# Designing a minibinder against a Brevibacterium PqqD family protein

A tyrosine on one of the target's strands offers a binder both an aromatic face and a backbone to hydrogen-bond with. The target is a PqqD family protein from an unclassified Brevibacterium, and the binder has 93 residues. All structures and binding changes here come from computation, with nothing measured.

Target sequence: MPRKKDSSPKVHVVDTEYGQVLLNEADGAYLHLNATAALIKSRLDAGDDTDAIVRALVDEYDVDADTARRDVEAFCRALDEKGLR

Starting binder: NRLRRKKKRGKIKGSEDLERYFREVLFRVLRRGPRASERLKKALSRLIPIVLGYPPEYFGGPPPISPITPSEEKMEEILDVLDELEEILEEEQ

Here is the predicted structure of the unmutated complex.
């Protein structure tokens, strides 16, 4: 028996001097995103898959693709854990 | 308004109370979303590194918010900024 239906969290975003802070209104979970994390989140919101996001990071920053991929995957896990996606 | 904030501060006795106050104020600030004023954003920008305890990273990984138990060593700094945020919220309502 499903205990409850999945519902999209209401997430608020406020820009800060060097990133963003996200709030999951449902449970008060929050996460600070630096500029790189904010780029990843923006691409996720646009529907980009991991490969597209990695290419965007490599294009924007002086970073290799393997490092970018590990960062993207770690960030996605953090978002899932906090109900921010 | 100052007297009310002083009363709240007197009720903050440890990390649990501090985190509750922090979450209450942060919730009100963050719900403003893109409409948050520059005054709010500036004060928030000073608060977050104090609470998170890590520098922003340019590369090397996303900076997730780790569950953070506020340090009592930083309690006064945190409370000062929280009081400022509340004052700004009241002035801009």
């Amino acid at each position: 028996m499903p205990r409850k239906k999945d519902s999209s969290p209401k997430v608020h975003v406020v820009d800060t001097e060097y990133g963003q802070v996200l709030l999951n209104e449902a449970d008060g979970a929050y996460l600070h995103l630096n500029a790189t994390a904010a780029l990843i989140k923006s691409r996720l919101d646009a529907g980009d898959d991991t490969d597209a996001i990695v290419r965007a990071l490599v294009d924007e920053y002086d970073v290799d693709a393997d490092t970018a991929r590990r960062d993207v995957e770690a960030f996605c896990r953090a978002l899932d854990e906090k109900g921010l996606r | 308004n100052r007297l009310r904030r002083k009363k709240k501060r007197g009720k903050i006795k440890g990390s649990e109370d501090l985190e509750r106050y922090f979450r209450e104020v942060l919730f009100r600030v963050l719900r403003r979303g893109p409409r948050a004023s520059e005054r709010l954003k500036k004060a928030l920008s000073r608060l977050i590194p104090i609470v998170l305890g890590y520098p922003p990273e340019y590369f090397g990984g996303p900076p997730p918010i780790s569950p953070i138990t506020p340090s009592e060593e930083k309690m006064e700094e945190i409370l000062d900024v929280l009081d400022e945020l509340e004052e700004i919220l009241e002035e801009e309502q």

That tyrosine is the target's Tyr30. The binder's second helix initially covers it and the target's Leu23, its third lies over the target's Val14, Val21 and His32, and its fourth reaches the target's Tyr61. Each step makes replacements in the current lead, the best binder so far.

## Glutamate in place of Pro67

What does glutamate in place of Pro67 do in the binder's strand? Predicted affinity rises, and this becomes the current lead. Neither residue touches the target steadily, but the pose shifts and binder Phe59 gains the target's Ala74, Phe75 and Ala78. The benefit seems indirect, perhaps from freeing the backbone.

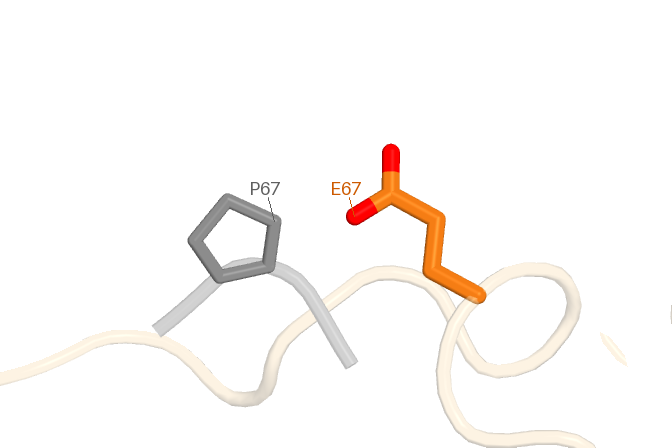
Glutamate in place of Pro67, old binder laid onto the new pose, with no target residue near enough to draw; close-ups show old side chains gray, new ones orange and target residues blue. These views use one predicted model apiece and draw its polar contacts as dashes; some don't hold up in repeat predictions, and the text doesn't count them.

## Proline in place of Gly33

How does a binder loop take proline in place of Gly33? Predicted affinity falls sharply. The glycine grazes the target's His12, Val13 and Val14, whereas the variant cannot be placed reliably.

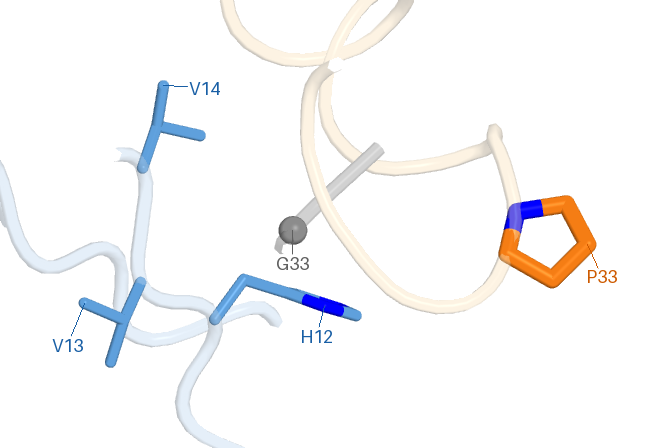
Proline in place of Gly33, laid onto the earlier pose, by target His12, Val13 and Val14.

## Glutamate in place of Gly33

And glutamate in place of Gly33? Predicted affinity is far lower, and again the pose is uncertain. Two such different side chains faring alike suggests that this loop needs glycine's small size or backbone freedom.

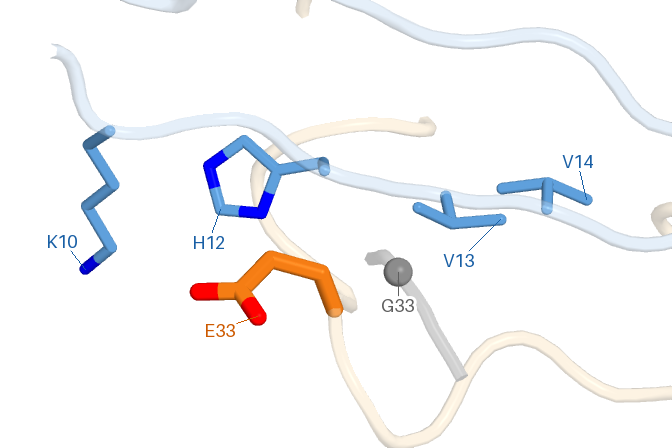
Glutamate in place of Gly33, laid onto the earlier pose, by target Lys10, His12, Val13 and Val14.

## Isoleucine in place of Lys42

What follows from isoleucine in place of Lys42, in the third helix? The binder is predicted to bind much more weakly. Neither residue holds a steady contact. Binder Phe59 changes partners and Gly60 loses a backbone bond to the target's His32, but the contacts leave the size of the drop unexplained.

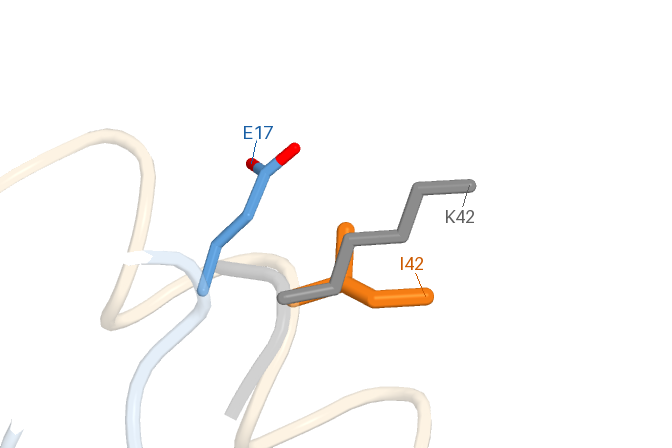
Isoleucine in place of Lys42, with target Glu17.

## Arginine in place of Phe27

How does the second helix respond to arginine in place of Phe27? Predicted affinity falls. Arginine still lies against the target's Leu23 and Glu25, even adding a hydrogen bond to the latter's backbone, and the pose shifts. A hydrophobic ring probably covers that leucine better than a charged chain.

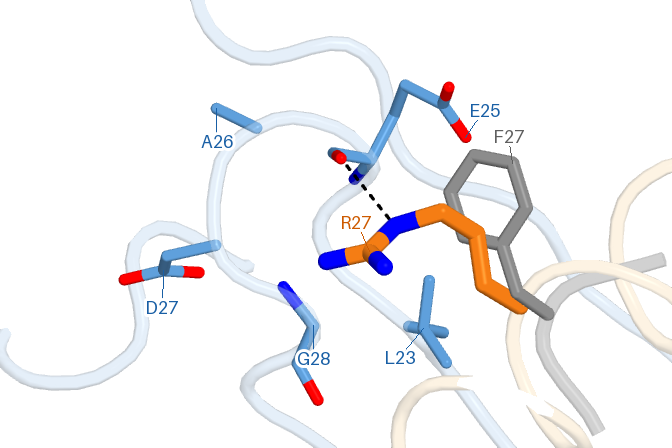
Arginine in place of Phe27, with target Leu23, Glu25 and Gly28.

## Lysine in place of Arg31

What about lysine in place of Arg31, one turn along? Predicted affinity is lower. Both residues rest on the target's His12 and form a salt bridge with its Glu25. Charge alone is apparently insufficient, and arginine's broad, flat tip may fit better.

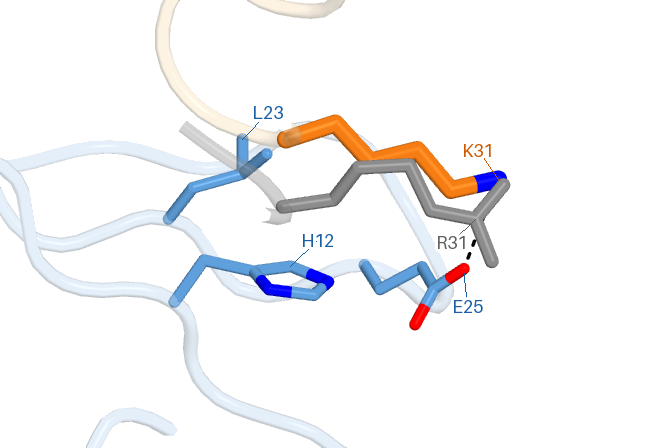
Lysine in place of Arg31, with target His12, Leu23 and Glu25.

## Valine in place of Ile48

What comes of valine in place of Ile48, in the third helix? The variant is predicted to bind more tightly and becomes the current lead. Valine keeps the target's His32 and trades its Val21 for Tyr18, which binder Pro49 also regains. The shorter side chain may let the helix settle toward that ring.

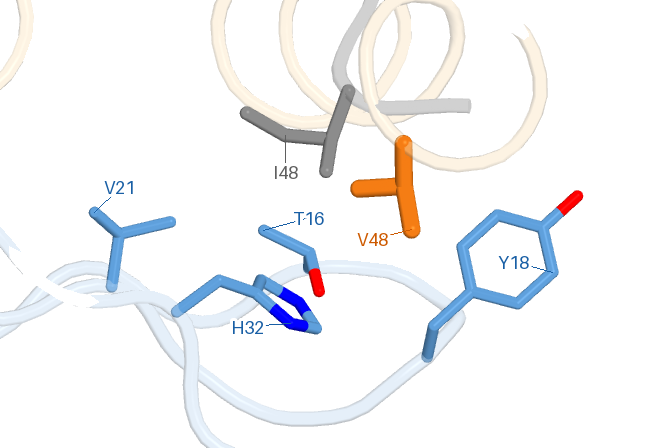
Valine in place of Ile48, with target Tyr18, Val21 and His32.

## Phenylalanine in place of Leu44

How does phenylalanine in place of Leu44 fare in the same helix? Predicted affinity drops steeply. The ring adds the target's Val21 to leucine's partners, Val14 and Thr16. However, binder Ala36 comes off target Val14 and Pro49 off target Tyr18, suggesting that the bulk displaces its neighbours.

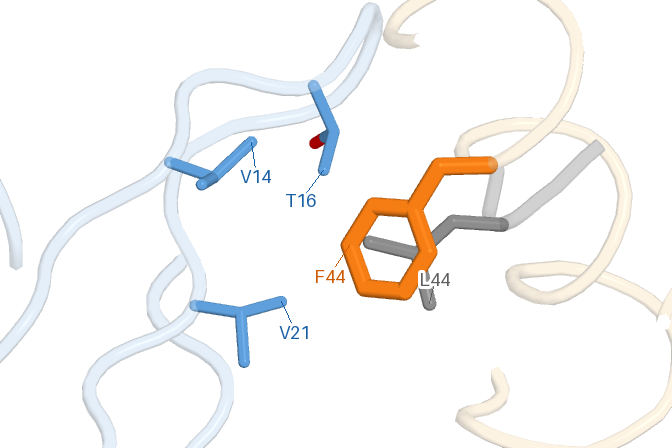
Phenylalanine in place of Leu44, with target Val14, Thr16 and Val21.

## Glutamate in place of Arg31

What is the effect of glutamate in place of Arg31? Predicted affinity falls. The salt bridge to the target's Glu25 and a backbone hydrogen bond to its His12 both disappear. Like charges may repel here, although lysine shows that a positive charge is only part of the requirement.

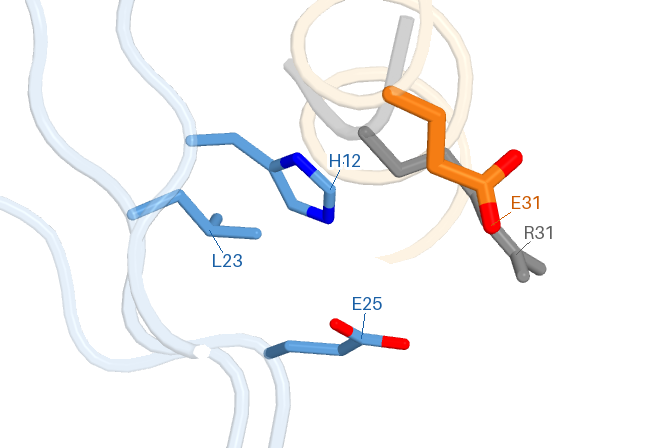
Glutamate in place of Arg31, with target His12, Leu23 and Glu25.

## Alanine, aspartate and isoleucine in place of Phe22, Phe27 and Pro62

What happens with alanine in place of Phe22, aspartate in place of Phe27 and isoleucine in place of Pro62? Predicted affinity is much lower. Alanine gives up the target's Tyr30, while aspartate loses its Glu25 and Gly28 and only brushes Leu23. Binder loop position 62 has no steady contact either way. Lost aromatic cover is a plausible cause, but the replacements cannot be judged separately.

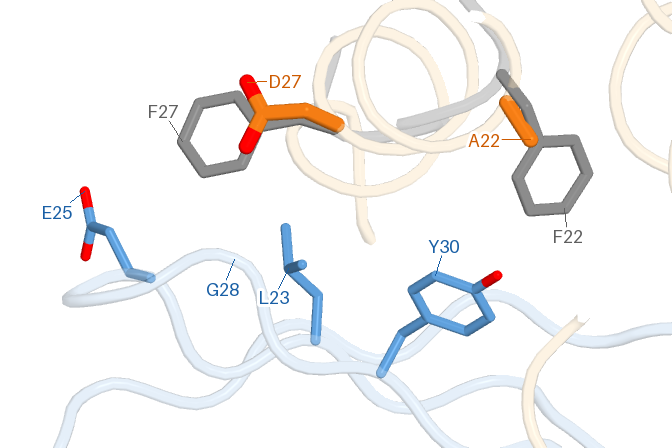
Aspartate in place of Phe27 and alanine in place of Phe22, with target Leu23, Glu25, Gly28 and Tyr30.

## Valine in place of Ser66

What does valine in place of Ser66 do to the binder's strand? Predicted affinity is higher, making this the current lead. Serine has no steady partner, whereas valine's backbone hydrogen-bonds to that of the target's His32. Valine favors extended conformations, which probably helps the strands pair. The pose shifts, with binder Arg23, Phe27 and Leu30 gaining contacts to target Tyr30 as Phe22 leaves it.

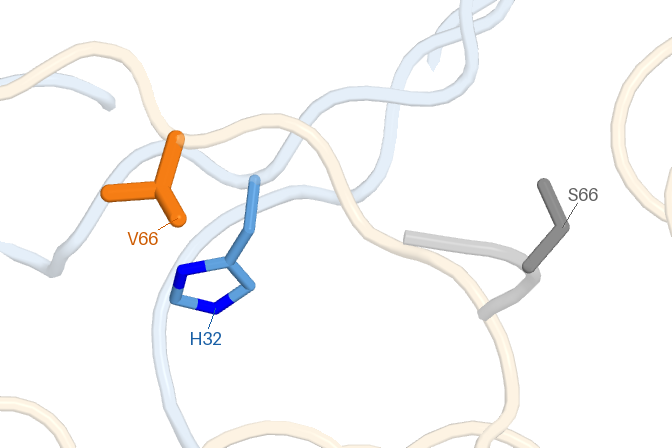
Valine in place of Ser66, old binder laid onto the new pose, with target His32.

## Asparagine in place of Arg23

How does asparagine in place of Arg23 perform in the second helix? The binder is predicted to bind far more weakly. Contacts with the target's Tyr30 survive, but the hydrogen bond to its Gly28 backbone goes. Asparagine is presumably too short to reach.

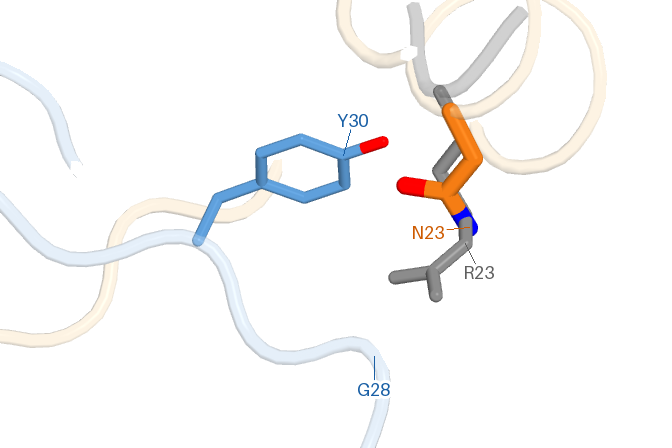
Asparagine in place of Arg23, with target Gly28 and Tyr30.

## Asparagine, tyrosine and valine in place of Leu30, Arg31 and Tyr58

What results from asparagine in place of Leu30, tyrosine in place of Arg31 and valine in place of Tyr58? Predicted affinity falls. Asparagine bonds to the backbones of the target's His12 and Val21 but puts a polar group on a hydrophobic patch. The new tyrosine leans on target His12. Valine, in the fourth helix, loses Tyr58's hold on the target's Thr36, Tyr61, Val63 and Asp71. Each replacement's share is unknown.

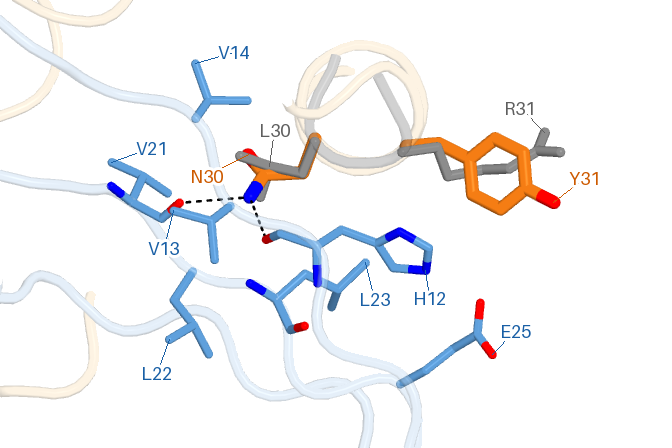
Asparagine in place of Leu30 and tyrosine in place of Arg31, with target His12, Val14, Val21 and Leu23.

## Tryptophan in place of Arg23

What about tryptophan in place of Arg23? Predicted affinity falls a long way. The ring meets the target's Tyr30, but the hydrogen bonds to that residue and to target Gly28 vanish. Asparagine loses the Gly28 bond too, which points to a need for a long, flexible donor.

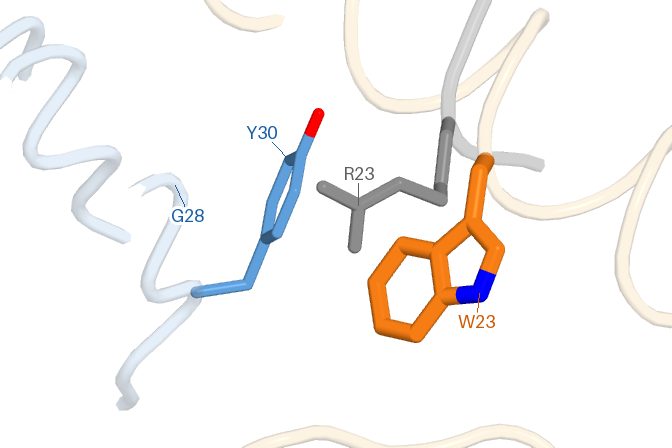
Tryptophan in place of Arg23, with target Gly28 and Tyr30.

## Isoleucine in place of Ser45

How does the third helix take isoleucine in place of Ser45? Predicted affinity is far lower. Serine's hydrogen bond to the backbone of the target's Glu17 gives way to packing on its Thr16, Glu17 and Tyr18. Binder Val48, Pro49 and Pro55 all lose that tyrosine, so this loop seems to suit a small polar partner.

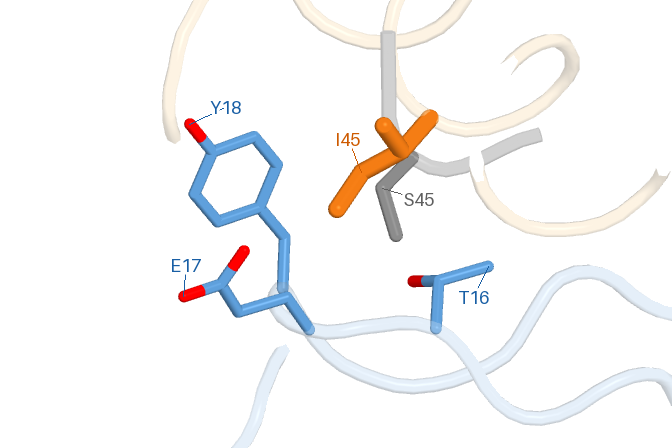
Isoleucine in place of Ser45, with target Thr16, Glu17 and Tyr18.

## Aspartate in place of Tyr58

What follows from aspartate in place of Tyr58? The variant is predicted to bind more weakly. Tyrosine lies against the target's Thr36, Tyr61 and Val63 and hydrogen-bonds to its Asp71, while aspartate merely grazes its Asn34. Like valine earlier, it probably lacks the reach.

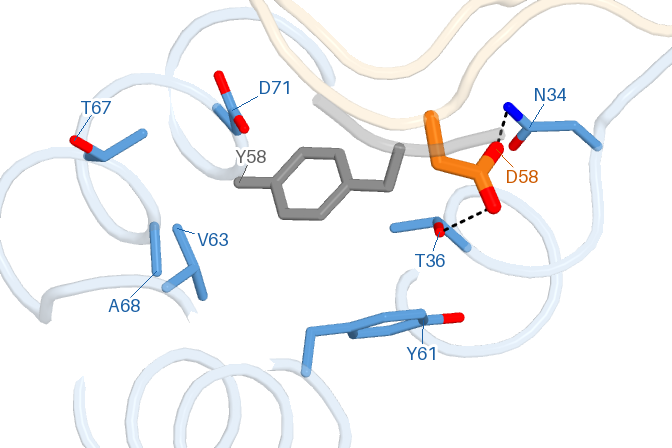
Aspartate in place of Tyr58, with target Asn34, Thr36, Tyr61, Val63 and Asp71.

## Asparagine, glutamate and alanine in place of Pro55, Pro56 and Pro64

What comes of asparagine in place of Pro55, glutamate in place of Pro56 and alanine in place of Pro64? Predicted affinity rises, and all three enter the current lead. Around the start of the fourth helix, position 55 releases the target's Tyr18 and His32, and position 56 its Asn34. Loop residue Ala64 bonds backbone to backbone with target Asn34, which Pro64 only skims, and binder Tyr58 moves onto target His32. Alanine's backbone NH, absent in proline, may help, but no replacement is tested alone.

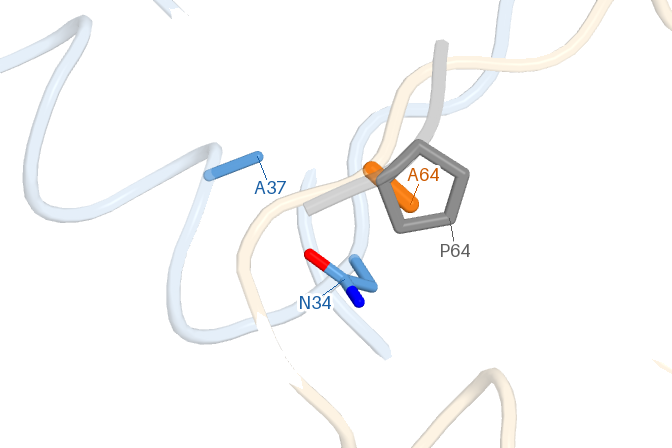
Alanine in place of Pro64, with target Asn34 and Ala37.

## What this target wants from a binder

The best design carries Val48, Asn55, Glu56, Ala64, Val66 and Glu67. Its predicted affinity is far higher than the starting binder's, and its interface is modelled with confidence.

Final binder: NRLRRKKKRGKIKGSEDLERYFREVLFRVLRRGPRASERLKKALSRLVPIVLGYNEEYFGGPPAIVEITPSEEKMEEILDVLDELEEILEEEQ

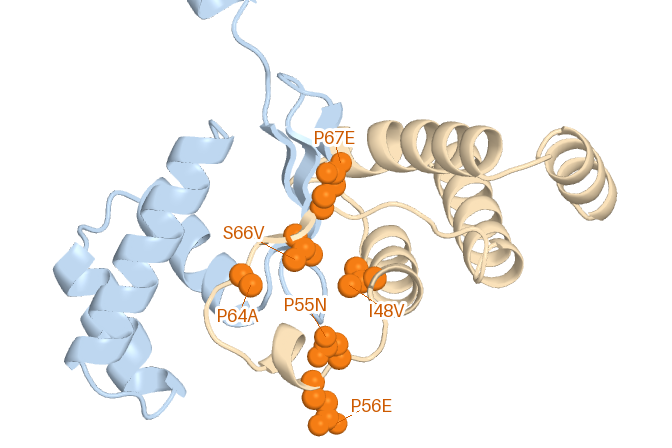
The final complex, target pale blue and binder pale orange, with side chains that differ from the start as orange spheres.

The predictions favor backbone pairing of binder Ala64, Val66 and Ile68 with the target's Asn34, His32 and Tyr30. Alongside, binder Pro63 and Ile65 cover the target's Phe75, and the rings of Tyr58 and Phe59 meet its His32.

In the helices, they favor arginine at binder position 23 to reach target Gly28, phenylalanine at 27 over target Leu23, and arginine at 31 near target His12. Modest hydrophobic side chains, the binder's Leu30, Leu44 and Val48, suit the surface running from target Val14 to Tyr18 and His32, while binder Ser45 supplies a small donor for the target's Glu17 backbone.

They argue against replacing binder Gly33, adding bulk at 44 or 45, putting charge at 27, shortening 58, or putting isoleucine at 42. Extra contacts at one position can come with lower predicted affinity when its neighbours lose theirs.